Researcher: The target is a ricin B lectin domain-containing protein from Hypoxylon: MSTTSSTVAGDKTPTHSSVTDDLLGDRHSPTASTSRRETVPWPGHTFIIRDPDSGRQITLECGELLLRSDRGNQGGYHWDCVEKDGWLGFRDPVHGMYMGHNNRGSFIAQVKHHKGYEFFCARRHPDGGYLLLTQHWNELWKMTIGKDGRSLVETTGKGTAWEFVDVTDRFGFYEE

The starting minibinder is: GKKLKFNPEVFRENAADLGPASVAFAFLKFAKSQDDKKEIERVLSVIEDAYGPDFVEDLRKMLQ

Structure prediction before any mutation:
Amino acid sequence: MSTTSSTVAGDKTPTHSSVTDDLLGDRHSPTASTSRRETVPWPGHTFIIRDPDSGRQITLECGELLLRSDRGNQGGYHWDCVEKDGWLGFRDPVHGMYMGHNNRGSFIAQVKHHKGYEFFCARRHPDGGYLLLTQHWNELWKMTIGKDGRSLVETTGKGTAWEFVDVTDRFGFYEE
Amino acid sequence: GKKLKFNPEVFRENAADLGPASVAFAFLKFAKSQDDKKEIERVLSVIEDAYGPDFVEDLRKMLQ
Repeated sequence: MSTTSSTVAGDKTPTHSSVTDDLLGDRHSPTASTSRRETVPWPGHTFIIRDPDSGRQITLECGELLLRSDRGNQGGYHWDCVEKDGWLGFRDPVHGMYMGHNNRGSFIAQVKHHKGYEFFCARRHPDGGYLLLTQHWNELWKMTIGKDGRSLVETTGKGTAWEFVDVTDRFGFYEE
Repeated sequence: GKKLKFNPEVFRENAADLGPASVAFAFLKFAKSQDDKKEIERVLSVIEDAYGPDFVEDLRKMLQ
């Protein structure tokens, strides 16, 4: 099985060229291909967490976690990734609220601590992106989208292939 | 992430697409990562050029 070469269209991706720019009217695949490269959630970085199928993002709005399209001015969709005792956490940096489950099938962000209900791990999704997994006793349950298309709920079935968009550097802030 | 630095040209290039709430989140992370008050003030000046003095005053209150 020697299909390794088929991935290569990427030779032209100029990893360093700031912008060759041209113009280009290719209106599809290259951009989508590039954005499907997997950014893994990692402590010390800030992410927008998106459902790639709808393009909506996990947002804290008026105390409620839900999926929304970006509104620019509202905020609530940037999540600091942190780590405690080996578990990831996702913290709203303005108010200090941690994403977590309520042990009743839903995700919320209503506590300022990173403890068991706010412990996450990420697992590579077969379709690309990452599952977000939470601890339920001795099992790991997945974050997915409720039937209303906007709530965030737990499932033991198929989870959502969450896309992590690292926006730490988009604001001009960087580690050195 | 220990200390964060700031590149004003990247900020200016993206500012129209970022929105004030997003900038507030990013700035607070930057400010909490360091103790250099002069650098914090320099960054606030660049943000003020894009979003005005009232927004910067709100940012200062959030640091308290």

How does it sit?

Modeller: All structures and outcomes here are predictions, with no binding measurements behind them. The binder lies against target loops, chiefly R170 to E176. Binder K5 and N7 form backbone hydrogen bonds with target Y174 and G172, respectively. Binder F6, A26, F30 and V43 surround target F173, while binder F11, L18, S22 and A26 meet target F171. This design is our first incumbent, the best so far, and each change is made to the current incumbent.

Researcher: What's the predicted binding outcome of L4->H/F11->M? L4 rests against target Y174 and E175, and F11 against target F171.

Modeller: A reduction. The design has no reliable pose, so its new contacts are unknown. Losing leucine's nonpolar surface or the aromatic ring may loosen the packing.

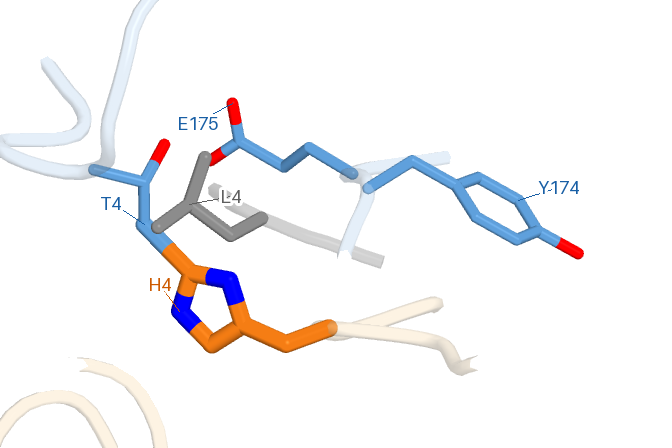
L4->H near target Y174 and E175, with the old side chain gray, the new one orange and target residues blue. In every panel, a dashed line is a polar contact in that particular model; some don't hold up in repeat predictions, and the text doesn't count them.

Researcher: Would K5->R/N14->K make binding worse or better? K5 touches target Y174 and E176, and N14 hydrogen-bonds to the backbone of target R170.

Modeller: Worse, by prediction, with no clear placement. Arginine keeps the charge at position 5, but lysine at 14 replaces a short amide with a positive charge that target R170 might repel.

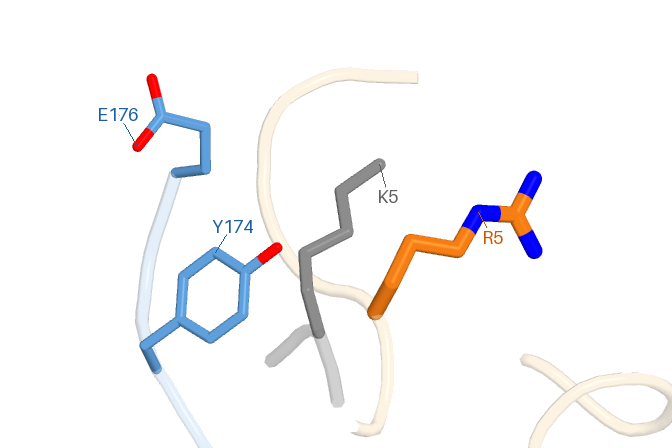
K5->R, overlaid on the incumbent's pose, beside target Y174 and E176.

Researcher: How does K2->S/L18->H/F25->L alter recognition? K2 grazes target E175, L18 lies against target R170 and F171, and F25 meets target P93.

Modeller: Predicted recognition worsens, and the pose is uncertain. The more polar histidine may suit target F171 less than leucine does, though the three changes cannot be separated.

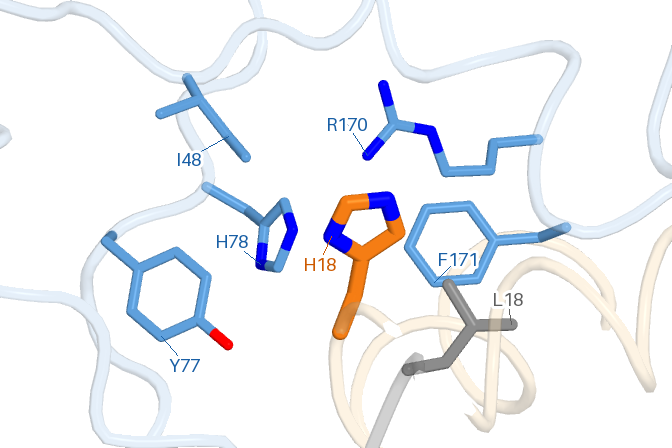
L18->H, placed on the incumbent's pose, near target R170 and F171.

Researcher: Would N14->R/L18->F/F30->M be expected to raise or lower binding? N14 and L18 contact target R170, L18 also meets target F171, and F30 touches target F173.

Modeller: Lower it, most likely. No dependable pose emerges. Arginine could repel target R170, or the reshaped hydrophobic side chains could fit less well. The starting design remains the incumbent.

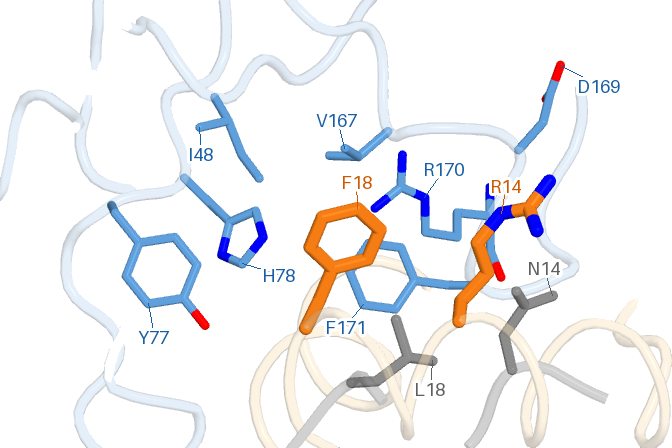
L18->F/N14->R, overlaid on the incumbent's pose, around target R170 and F171.

Researcher: Does binding rise after S22->E/Y51->F/D54->S? S22, in the second helix, touches target F171, while Y51 and D54 have no consistent target contact.

Modeller: Yes, predicted binding rises, and this becomes the incumbent. E22 hydrogen-bonds to the backbone of target G76, Y77 and H78, and lies against target H78, V94 and F171. F51 and S54 still lack steady contacts, and binder L4 loses target Y174. Glutamate is the likeliest contributor, since its carboxylate can reach the loop's backbone NH groups, but it did not change alone.

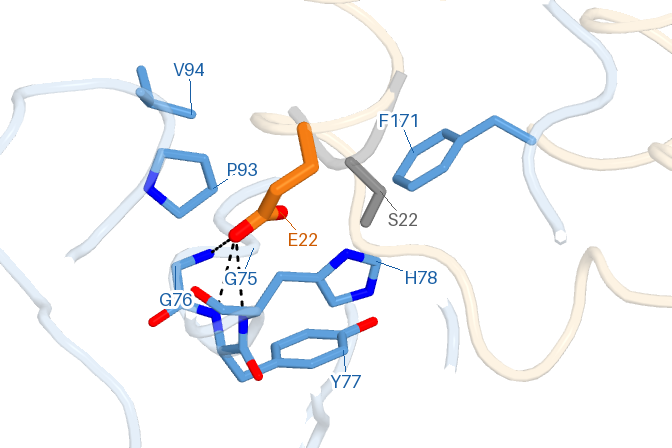
S22->E beside target G76, Y77, H78, V94 and F171.

Researcher: Does P20->L/E22->S/F51->Y lose or gain affinity? P20 now touches target Q74, E22 holds the target's G76 to H78 backbone, and F51 has no steady partner.

Modeller: It loses a great deal of predicted affinity and has no settled pose. Serine is probably too short to keep glutamate's hydrogen bonds, although the other changes may contribute.

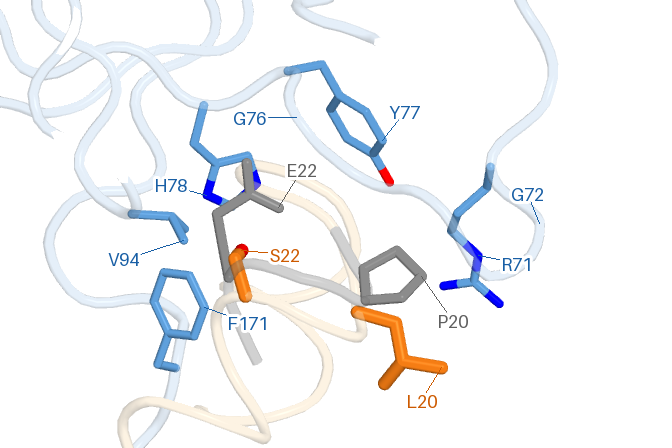
E22->S/P20->L, laid over the incumbent's pose, near target G72, G76, Y77 and H78.

Researcher: What comes of L4->N/D17->Y? L4 touches target E175, while D17 has a salt bridge with target R170 and a backbone hydrogen bond to target H78.

Modeller: A large reduction in computed binding, with the placement unresolved. Tyrosine cannot make that salt bridge and adds bulk, while asparagine offers less nonpolar surface than leucine. Either could matter.

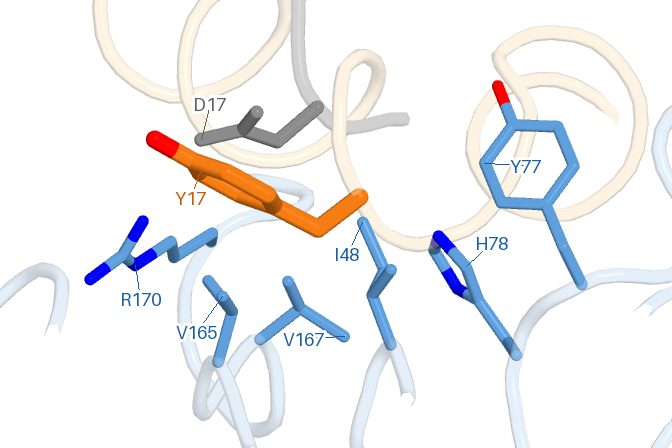
D17->Y, overlaid on the incumbent's pose, near target H78 and R170.

Researcher: Would L4->S/E22->D/A50->S bind worse or better? L4 meets target E175, E22 bonds to the target loop around G76, and A50 has no lasting contact.

Modeller: Far worse, as modelled, and without a trustworthy pose. Aspartate keeps the charge but is one carbon shorter, so reach may matter, though the accompanying changes cloud that reading.

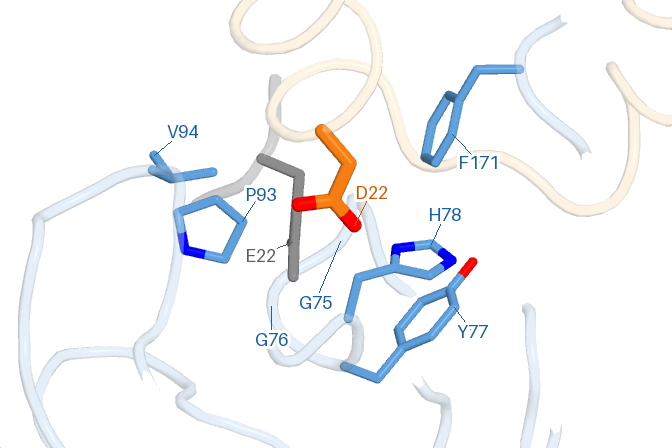
E22->D beside target G76, Y77 and H78.

Researcher: How does A16->S/G19->N/P20->L affect recognition? A16 brushes target R71, G19's backbone hydrogen-bonds to target Y77, and P20 rests on target Q74.

Modeller: Predicted recognition worsens sharply, leaving no definite pose. Glycine allows tight turns and close approaches, so a side chain at 19 might disturb the loop entering the binder's second helix.

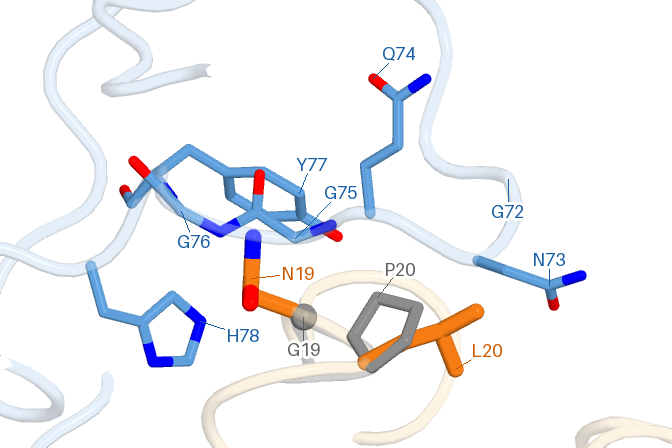
G19->N/P20->L, placed on the incumbent's pose, along target G72 to H78.

Researcher: Would G1->M/A21->K/V46->L raise or lower binding? G1 grazes target E175, A21 lightly touches target Q74, G75 and V94, and V46 has no steady target contact.

Modeller: It is expected to lower it greatly. The new contacts cannot be assigned. Lysine may be too large for alanine's space, or leucine at 46 may disturb the binder's own packing.

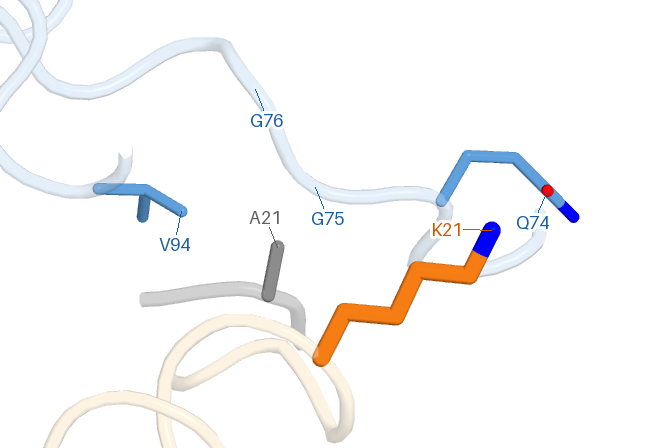
A21->K near target Q74, G75 and V94.

Researcher: Does binding rise with F11->Y/N14->Y/E22->N? F11 meets target F171, N14 meets target R170, and E22 bonds to the target's G76 to H78 backbone.

Modeller: No, predicted binding falls steeply, with no convincing pose. Asparagine lacks glutamate's reach and charge, and the tyrosines could crowd target R170 and F171.

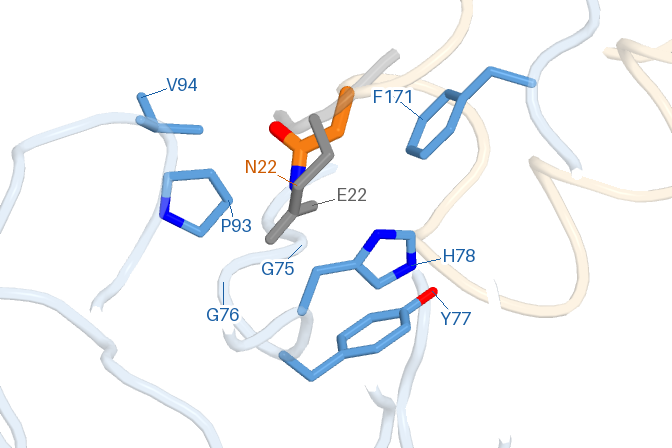
E22->N, overlaid on the incumbent's pose, beside target G76, Y77 and H78.

Researcher: Does F6->H/N7->V lose or gain affinity? F6 lies against target G172 and F173, and N7 pairs backbones with target G172.

Modeller: It loses heavily in predicted affinity, and its placement is unclear. Histidine may cover target F173 less well. Valine keeps the backbone groups, but its branching could alter the loop's shape.

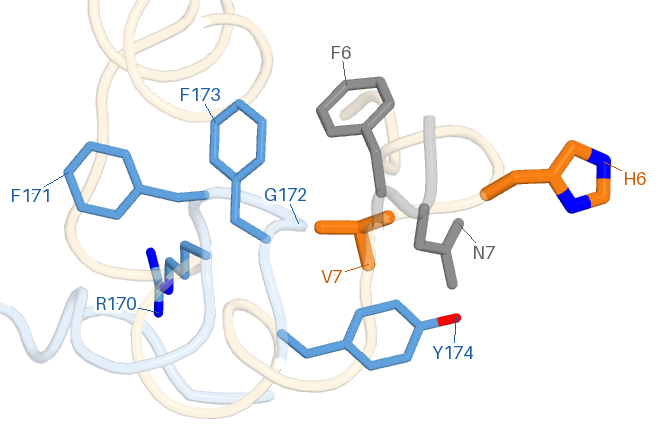
F6->H/N7->V, laid over the incumbent's pose, near target G172 and F173.

Researcher: What's the outcome of P20->L/F25->A? Both sit in the second helix, P20 against target Q74 and F25 now against target V94.

Modeller: A large improvement in predicted binding, making this the incumbent. The backbones of binder L20, A15 and L18 all gain hydrogen bonds to target N73, while A25 only brushes target P93. Binder D17 loses its salt bridge with target R170, and E22 its bond to target Y77.

Unlike proline, leucine has a backbone NH to donate, and the smaller alanine may let the helix settle differently. Neither change is isolated. P20->L also appeared in two losing designs, so any benefit seems to depend on the surrounding residues.

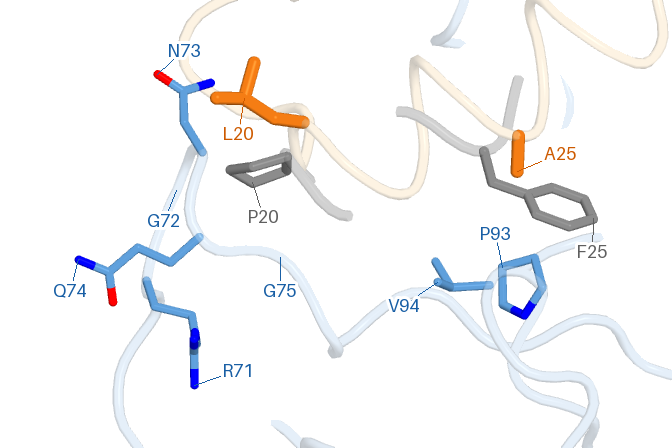
P20->L/F25->A near target N73, Q74, P93 and V94.

Researcher: Would F11->Y/E22->D/F27->Y make this binder worse or better? F11 now skims target R170 to G172, and F27 skims target F173. E22 bonds to target G76's backbone and sits near the like-charged target D92.

Modeller: Much worse, by prediction, with no reliable pose. Shortening glutamate again accompanies a loss, although the added hydroxyls might also be poorly accommodated.

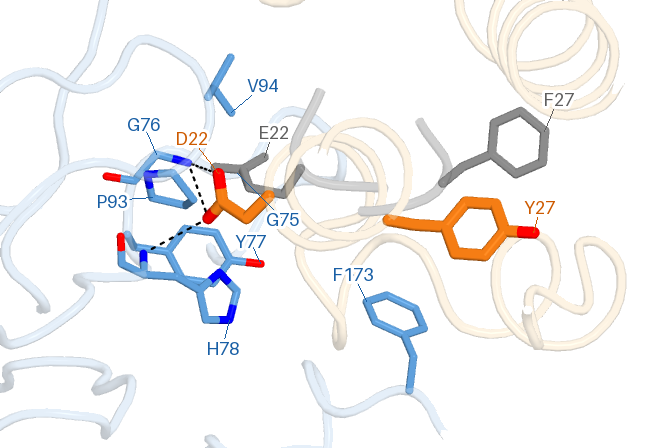
E22->D/F27->Y near target G76, H78, V94 and F173.

Researcher: How does N7->V/E13->N alter recognition? N7 now hydrogen-bonds to target S29 and the backbones of target P30 and G172. E13 has no consistent target contact.

Modeller: Modelled recognition worsens greatly, and the pose is unresolved. Valine's side chain cannot hydrogen-bond, making position 7 the likelier cause, though asparagine at 13 could weaken the binder's first helix.

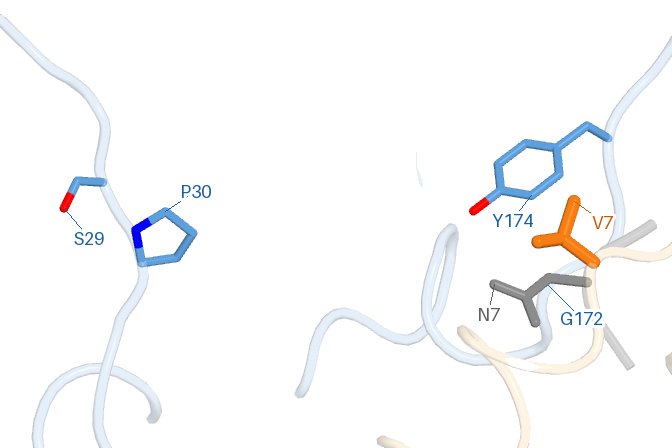
N7->V beside target S29, P30 and G172.

Researcher: Should N14->L/F27->V raise or lower binding? N14 rests against target R170, and F27 lightly contacts target F173.

Modeller: Lower it substantially, the prediction says, without a clear placement. Leucine removes a polar group beside the target's arginine, while valine, smaller than phenylalanine and less suited to helices, may unsettle the binder's fold.

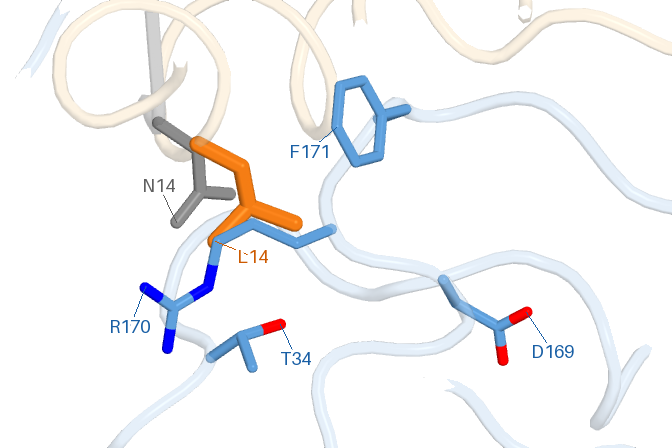
N14->L, overlaid on the incumbent's pose, near target D169, R170 and F171.

Researcher: Does binding rise after F11->Y/N14->L/A21->I? F11 grazes target R170 to G172, N14 meets target R170, and A21 now sits against target V94.

Modeller: No, computed binding falls sharply, with no dependable pose. Isoleucine could crowd target V94, but both other changes have also appeared in losing designs, so the cause stays open.

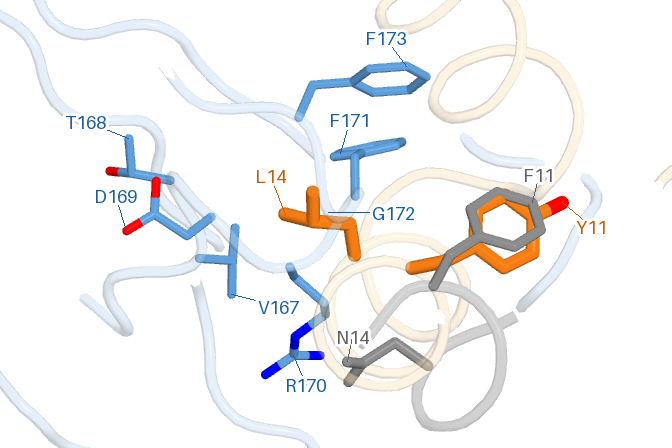
F11->Y/N14->L, placed on the incumbent's pose, near target R170, F171 and G172.

Researcher: Does L4->E/F11->Y/L20->M lose or gain affinity? L4 touches target E175, F11 brushes target R170 to G172, and L20 pairs backbones with target N73.

Modeller: It loses much of its predicted affinity, and its contacts are uncertain. Glutamate might repel target E175, and tyrosine at 11 is again a suspect. Methionine could keep the backbone bond, so that contact does not explain the loss.

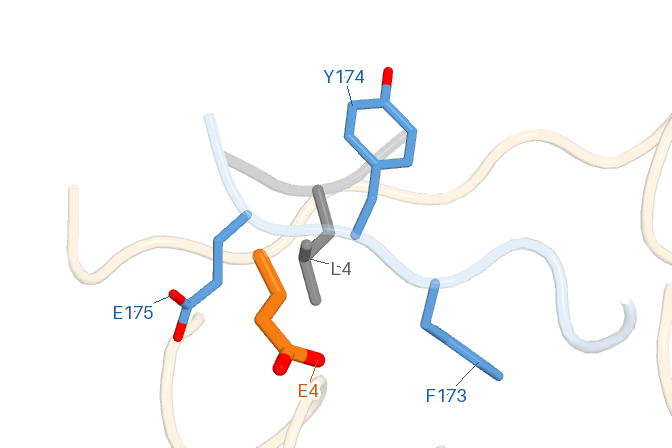
L4->E beside target F173, Y174 and E175.

Researcher: Which design is best overall?

Modeller: The one carrying S22->E/Y51->F/D54->S and P20->L/F25->A. It has a confidently modelled interface and is predicted to bind far better than the start: GKKLKFNPEVFRENAADLGLAEVAAAFLKFAKSQDDKKEIERVLSVIEDAFGPSFVEDLRKMLQ

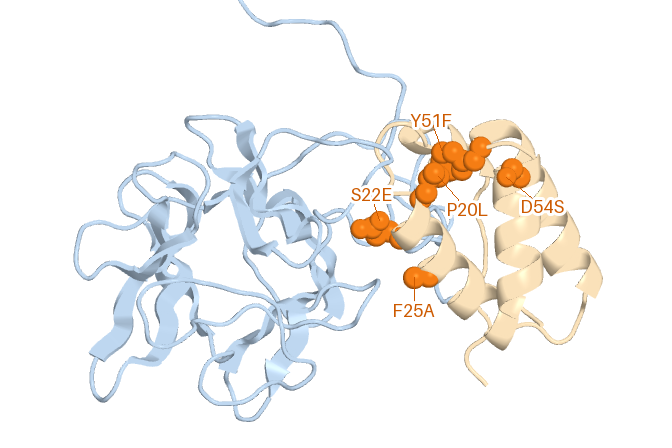
The final complex, with the target pale blue, the binder pale orange and side chains that differ from the start as orange spheres.

Researcher: What does this target want from a binder?

Modeller: The predictions favor hydrogen bonds to its loops, combined with nonpolar cover for its phenylalanines. Binder F6, A26, F30 and V43 cover target F173, and binder L18 and V23 cover target F171. Binder K5 pairs with target Y174's backbone and forms a salt bridge with target E176, while binder N7 links target S29, P30 and G172.

They also favor glutamate at binder position 22, long enough to reach target G76, and a backbone at 15, 18 and 20 that can engage target N73. That arrangement comes with leucine at 20 and alanine at 25 together, with glycine kept at 19 and alanine at 21.

The predictions disfavor shortening binder E22, enlarging G19 or A21, making L4, F6 or L18 more polar, and replacing N7, F11 or N14. Every design combined changes, so these cautions about single positions remain inferences.